# Designing a minibinder for WTAP

The target is the pre-mRNA-splicing regulator WTAP from Triticinae, possibly just one domain of it.

Target sequence: MLEVCDNVVLCRTQKMTLEYNEKIETVNRERKFHQQNTGGQLHALTVEWQELCQKNIAIQAACVDLQNQIDLLKLEAKEQGMPMDGGNETNPQASVGI

Starting binder: SAKLKKLLKSLGKLIDAYNDVVKQFDKMLKNSSGKMPPAVIKFLKSTTTKSVKKVSKEIKKLAKKLKKASSKSQ

Folding the sequences together gives this model.
Amino acid sequence: MLEVCDNVVLCRTQKMTLEYNEKIETVNRERKFHQQNTGGQLHALTVEWQELCQKNIAIQAACVDLQNQIDLLKLEAKEQGMPMDGGNETNPQASVGI
Amino acid sequence: SAKLKKLLKSLGKLIDAYNDVVKQFDKMLKNSSGKMPPAVIKFLKSTTTKSVKKVSKEIKKLAKKLKKASSKSQ
Repeated sequence: MLEVCDNVVLCRTQKMTLEYNEKIETVNRERKFHQQNTGGQLHALTVEWQELCQKNIAIQAACVDLQNQIDLLKLEAKEQGMPMDGGNETNPQASVGI
Repeated sequence: SAKLKKLLKSLGKLIDAYNDVVKQFDKMLKNSSGKMPPAVIKFLKSTTTKSVKKVSKEIKKLAKKLKKASSKSQ
């Protein structure tokens, strides 16, 4: 009777341990899947956002290039004695020098 | 003048590219708003708004310079 009770306790303990390990493994799989799925979506969004930011930087660089070309056009006209229309001055401080 | 006409065409292309980038930002944020945490969406909106405003200011300056120059070459 004592030996039978010890065996029943041992089997029940092993069963509880196995069930506990299965539950933990299930929780870990669910957490890992959620972490991977959220991380993948965030990474894809970050990449798309960075690509659009790079396009904006390129547009800003092109604006600077066009501004430089306009400034050269104004300088060329001034050197040839051909006046630009100056009714609305947009940058008078930059053009003060002779 | 041919040089001024080329600059006006280049400005038009820049404005089109800017508008396309803004549309793509809006589409990206719309497609993500139901999939991502609101804090992530808020951060991306703030960051994109800063980038877009900086470029918009530069395009406005450029358009004013070209408008002034183009009124002379009518």

All structures and effects on binding here are computed predictions, not measurements.

## Trial 1

Binder K3 forms a salt bridge with target E76, while binder Q24 and L66 touch target L52 and I70, respectively. What does K3E/Q24S/L66I do?

The modelled interaction gets weaker, and no reliable pose emerges. Placing glutamate beside target E76 may turn attraction into repulsion, though the other mutations could contribute.

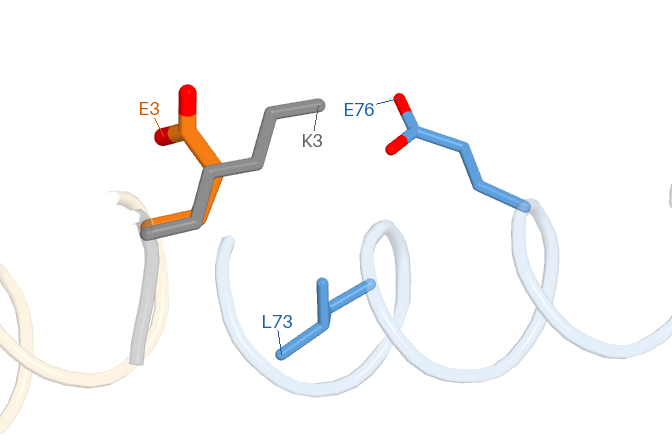
K3E near target L73 and E76, with the old side chain gray, the new one orange and target residues blue. Throughout, dashed lines are the polar contacts of just the one model drawn; the text follows the consensus of the predictions, so the two can differ.

## Trial 2

Binder L14 lies against target I59, A62, C63 and L66; binder V40 grazes target L45. How does L14H/V40L fare?

It weakens the modelled interaction and leaves the placement uncertain. A polar imidazole ring plausibly suits that hydrophobic patch poorly.

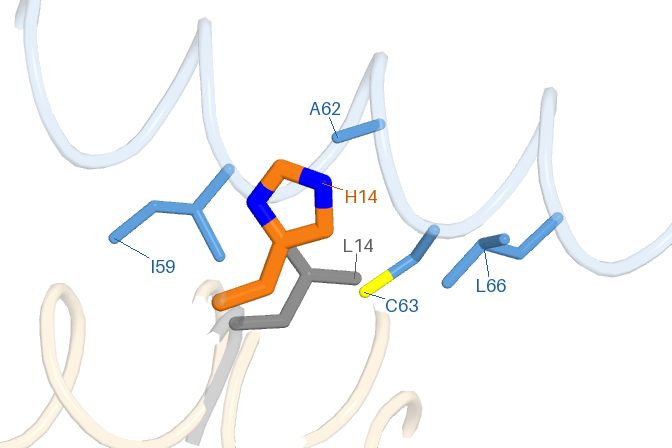
L14H beside target I59, A62, C63 and L66.

## Trial 3

Binder S32 touches target L45, and binder E58 touches target C63. What follows from S32K/E58K?

The modelled interaction is about the same. The pose shifts, but both lysines keep those contacts, suggesting that neither depends on charge.

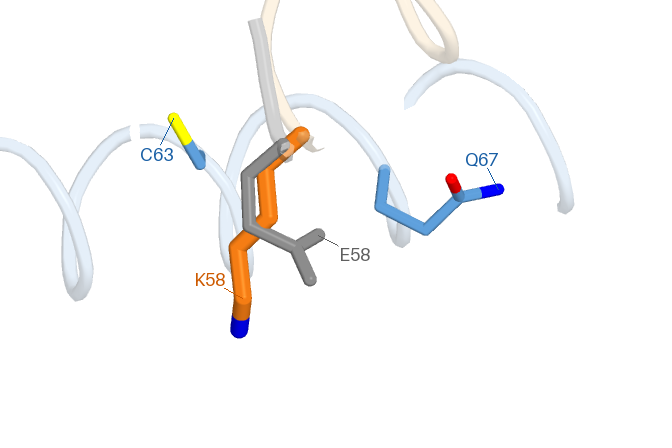
E58K near target C63 and Q67.

## Trial 4

On the binder, S32 meets target L45, V52 brushes target N56, and L62 rests on target C63, L66 and Q67. What about S32K/V52P/L62I?

The modelled interaction gets weaker, with no dependable pose. S32K was tolerated before, so suspicion falls on proline disrupting the second helix or isoleucine fitting differently.

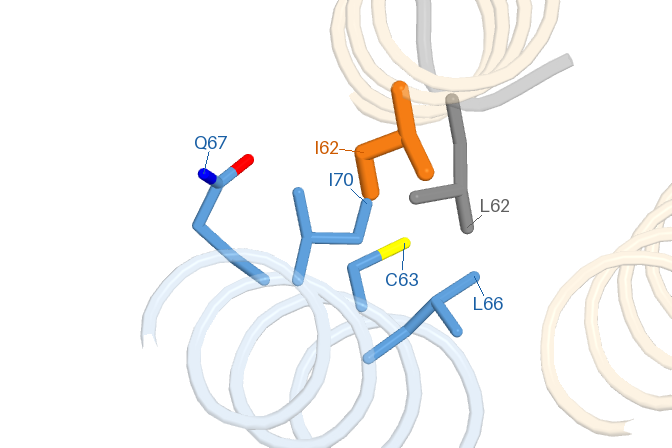
L62I beside target C63, L66, Q67 and I70.

## Trial 5

Binder L7 contacts target L66, Q69 and I70, and binder V55 contacts target I59. What happens with L7A/V55I?

The modelled interaction gets much stronger, and this becomes the working design. In a shifted pose, binder I55 reaches target N56, I59 and Q60, while binder A7 makes a backbone hydrogen bond with target Q69. Less bulk at one site and more at the other may seat the helices better, but their contributions cannot be separated.

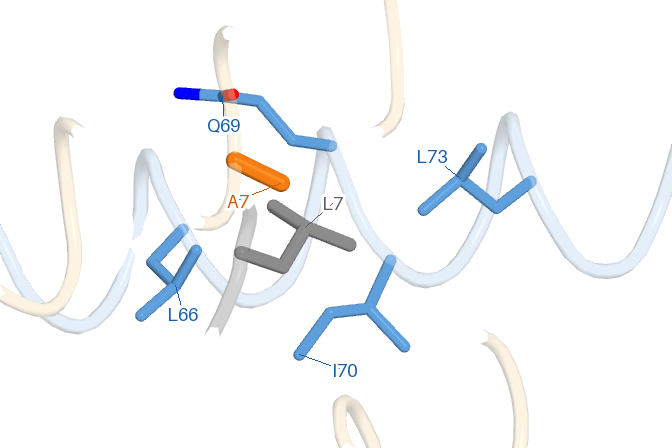
L7A near target L66, Q69, I70 and L73.

## Trial 6

Binder L4 now touches target L73, and binder L62 spans target C63, L66, Q67 and I70. How does L4I/L62I compare?

The result is a weaker modelled interaction. The binder moves, its I4 has no stable contact, and its I62 misses target I70. Isoleucine branches nearer the backbone, so it may lack leucine's reach here.

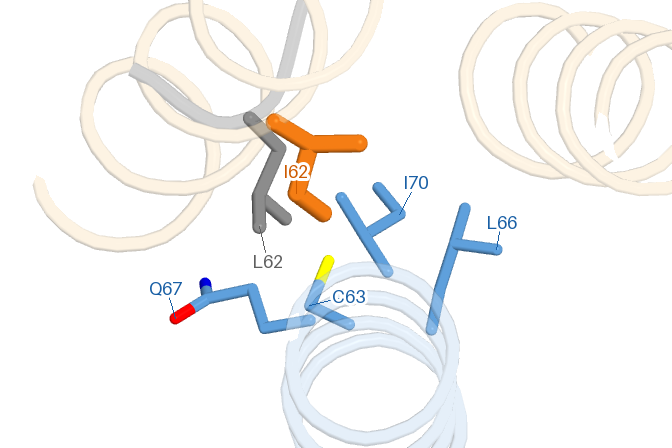
L62I against target C63, L66, Q67 and I70.

## Trial 7

Binder L44 sits against target W49, while binder K72 has no lasting partner. What is the effect of L44E/K72E?

The modelled interaction weakens. Binder E44 touches target W49, C53 and N56 in a changed pose, and binder E72 stays unengaged. Burying a carboxylate beside tryptophan is a plausible cost.

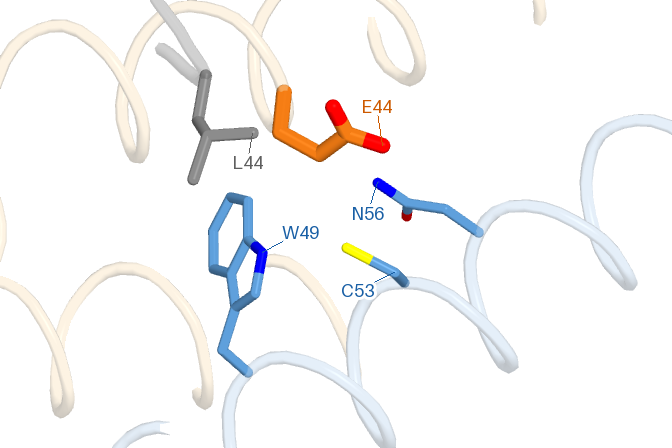
L44E near target W49, C53 and N56.

## Trial 8

Binder L29 touches target W49, binder L62 covers target C63, L66, Q67 and I70, and binder L66 also meets that I70. What does L29G/L62V/L66E bring?

A much weaker modelled interaction. Binder G29 and E66 lose their contacts, and binder V62 ends up at target L73, K74 and M84. Losing three leucines probably removes the hydrophobic packing that holds the helices in register.

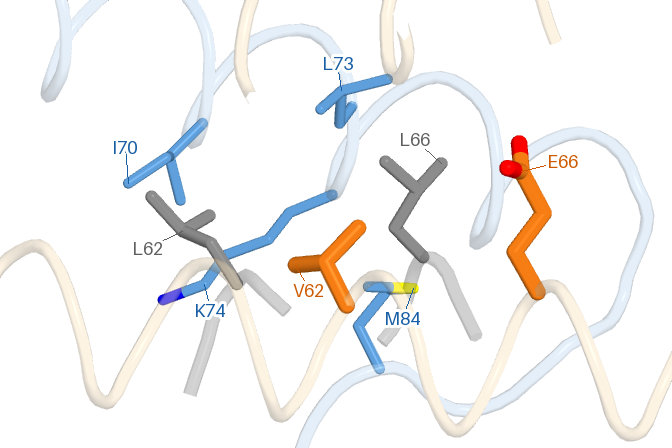
L62V/L66E with target I70, L73, K74 and M84.

## Trial 9

Binder A7 has a backbone hydrogen bond with target Q69, and binder L66 contacts target I70. How does A7Y/L66M do?

The modelled interaction gets far weaker. Binder Y7 leans on target Q69, but the pose moves, and binder L4 and M66 lose hold of the target. The bulky ring may wedge this end away.

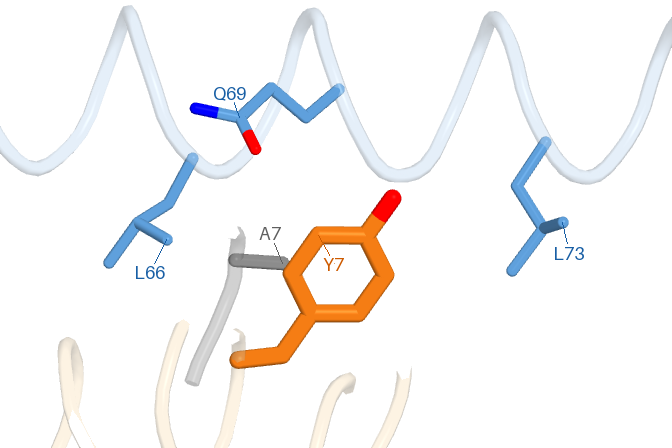
A7Y near target L66, Q69 and L73.

## Trial 10

Binder D20 pairs with target K55, binder F25 touches target W49 and L52, and binder L29 shares that W49. What comes of D20M/F25W/L29F?

The modelled interaction weakens sharply, leaving no trustworthy pose. Two larger side chains may crowd target W49, and methionine cannot form the salt bridge.

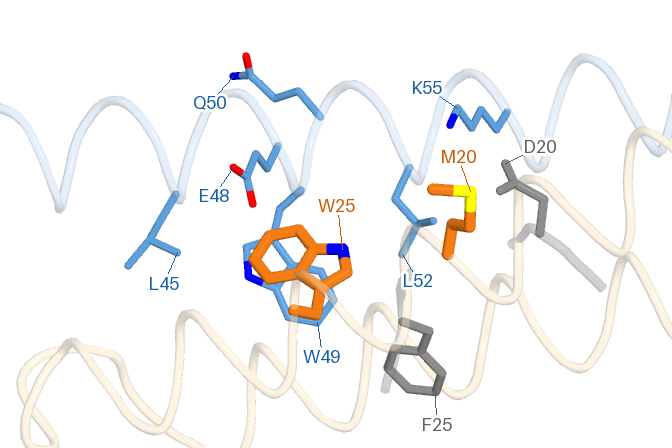
F25W/D20M near target L45, E48, W49, Q50, L52 and K55.

## Trial 11

Binder D20 forms a salt bridge with target K55, and binder A69 skims target M84. What does D20K/A69H change?

The modelled interaction hardly changes, although the pose shifts. Binder K20 has no steady partner, and binder H69 reaches target L73. Either the bridge matters little or the new contact offsets its loss.

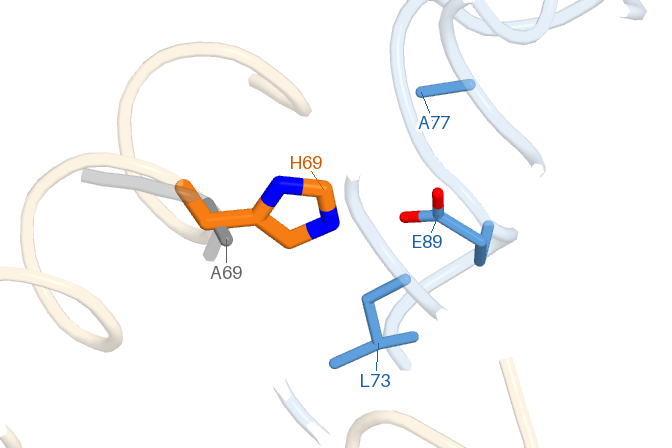
A69H near target L73, A77 and E89.

## Trial 12

Binder I55 contacts target N56, I59 and Q60, while binder I59 only grazes target C63. What happens with I55L/I59V?

The modelled interaction becomes much weaker. Binder L55 misses target Q60, binder V59 makes no stable contact, and the shifted binder's F25 and L29 leave target W49. Side-chain shape here seems to set the fit further along the helices.

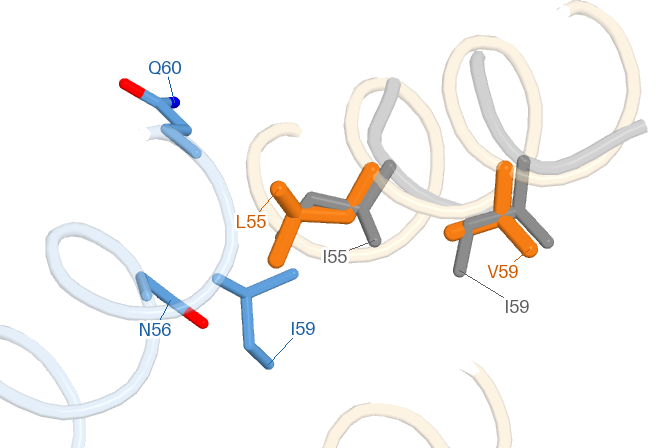
I55L/I59V with target N56, I59 and Q60.

## Trial 13

Binder L14 touches target I59, A62 and C63, binder A69 skims target M84, and binder K72 has no regular contact. How does L14I/A69L/K72I fare?

The modelled interaction gets stronger, making this the working design. Binder I14 meets target A62, C63 and L66, binder L69 reaches target L73 and K74, and binder I72 finds target M82. The extended hydrophobic packing may outweigh the lost hydrogen bonds to target Q69, though no mutation is isolated.

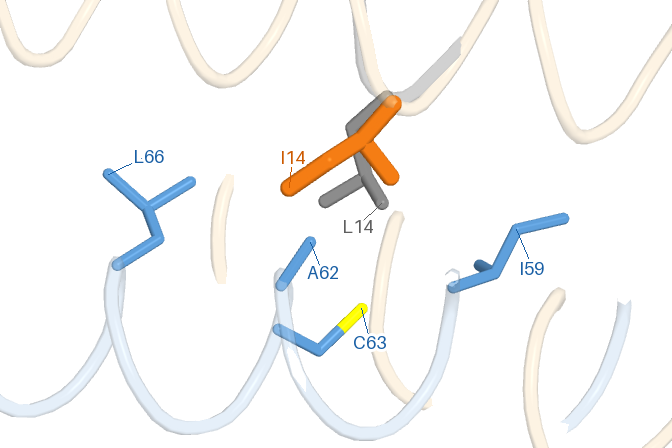
L14I beside target I59, A62, C63 and L66.

## Trial 14

Binder K35, in the loop, touches target Q41 and L45; binder L69 touches target L73 and K74. What about K35V/L69H?

The modelled interaction holds about level. Binder V35 adds target L42, while binder H69 keeps only target L73. Gains and losses may cancel.

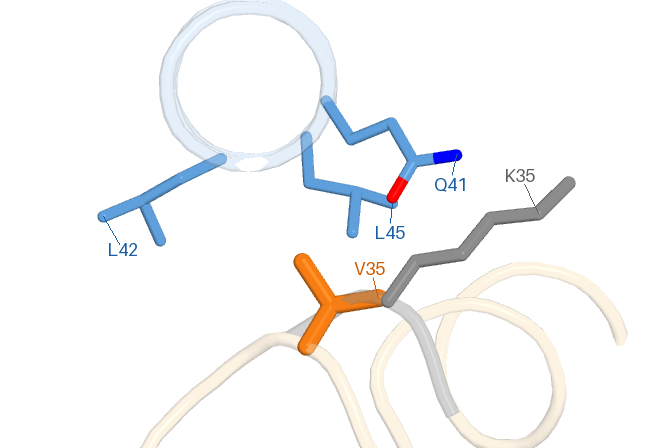
K35V near target Q41, L42 and L45.

## Trial 15

Binder I14 contacts target A62, C63 and L66, binder V40 meets target V27, and binder S51 hydrogen-bonds to target Q60. What does I14T/V40S/S51Q do?

It leaves the modelled interaction essentially unchanged. Binder T14 only brushes its patch and binder S40 loses contact, while binder Q51 hydrogen-bonds to target N56. That bond may compensate, or a compact residue may suffice at position 14.

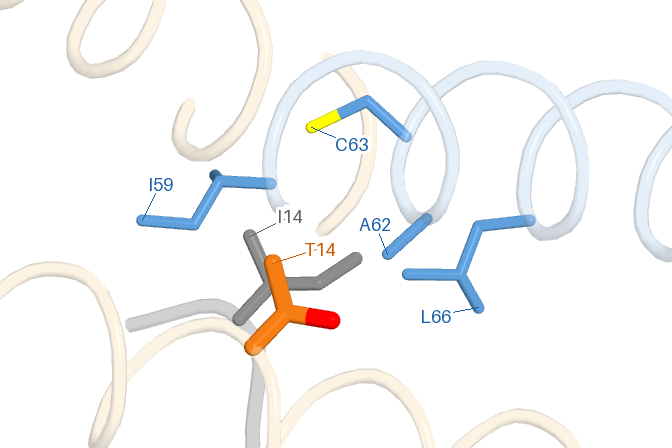
I14T beside target I59, A62, C63 and L66.

## Trial 16

Binder S10 grazes target L66 and Q69, binder Q24 touches target L52 and hydrogen-bonds to target K55, and binder K68 is unengaged. How does S10V/Q24E/K68Y compare?

The modelled interaction gets weaker. Binder V10 and Y68 touch target L66 and M84, respectively, and binder E24 forms a salt bridge with target K55. However, binder D20 loses its own bridge and binder F25 leaves target W49, so the new contacts may displace existing ones.

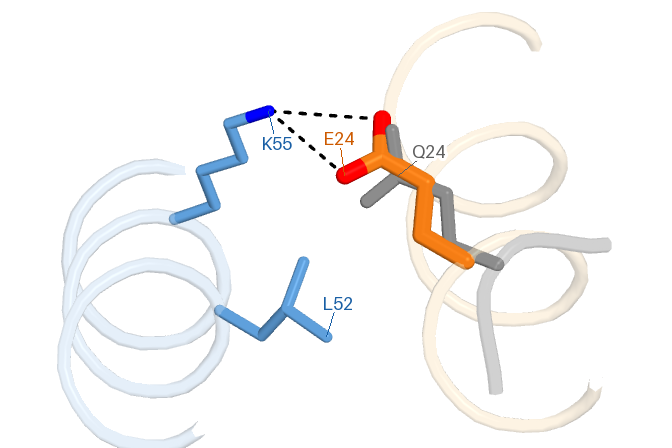
Q24E near target L52 and K55.

## Trial 17

Binder F25 lies on target W49 and L52; binder K65 contacts target Q67 and I70, near the like-charged K74. What follows from F25Y/K65R?

There is little change in the modelled interaction. Both residues keep their contacts, as might be expected of conservative swaps. Binder R65 adds a salt bridge to target D71 without evident benefit.

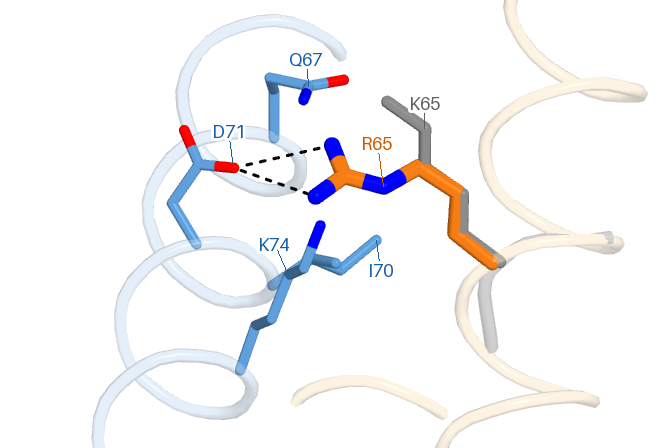
K65R with target Q67, I70, D71 and K74.

## Trial 18

Binder S51 hydrogen-bonds to target Q60, and binder I55 sits against target N56, I59 and Q60. What is the effect of S51L/I55K?

The modelled interaction weakens. Binder L51 touches target W49, which binder L29 and S32 no longer engage. Binder K55 hydrogen-bonds to target Q60 but misses target N56, and a flexible, charged chain probably fills this site less snugly than isoleucine.

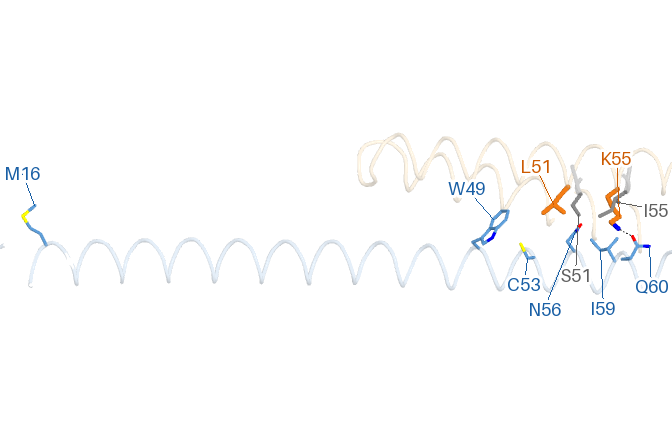
S51L/I55K with target M16, W49, C53, N56, I59 and Q60.

## What the predictions favor

The best design, from trial 13, carries L7A/L14I/V55I/A69L/K72I. Its modelled interaction is much stronger than the starting binder's, and its interface is confidently predicted.

Final binder: SAKLKKALKSLGKIIDAYNDVVKQFDKMLKNSSGKMPPAVIKFLKSTTTKSVKKISKEIKKLAKKLKKLSSISQ

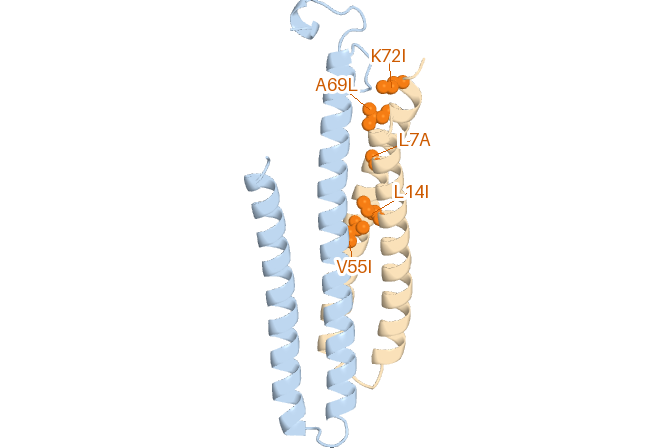
The final complex, with the target pale blue, the binder pale orange and the mutated side chains as orange spheres.

The predictions favor two helices laying closely fitted hydrophobic side chains along the target. Around target W49 and L52, binder F25, M28, L29 and L44 supply the packing, with tyrosine tolerated at 25. Target N56, I59 and Q60 appear to suit isoleucine at binder position 55. The target's stretch from A62 to I70 favors a modest aliphatic residue at binder position 14, leucines at 62 and 66, and a small neighbor at 7. Hydrophobic residues at binder 69 and 72 extend coverage to target L73 and M82, although histidine is tolerated at 69.

Because mutations come in groups, individual preferences remain inferences. The predictions argue against bulk at binder position 7, histidine at 14, a carboxylate at 44, leucine or lysine at 55, isoleucine or valine at 62, proline within a helix, and crowding target W49. They support keeping binder K3 opposite target E76, but added salt bridges bring no evident gain.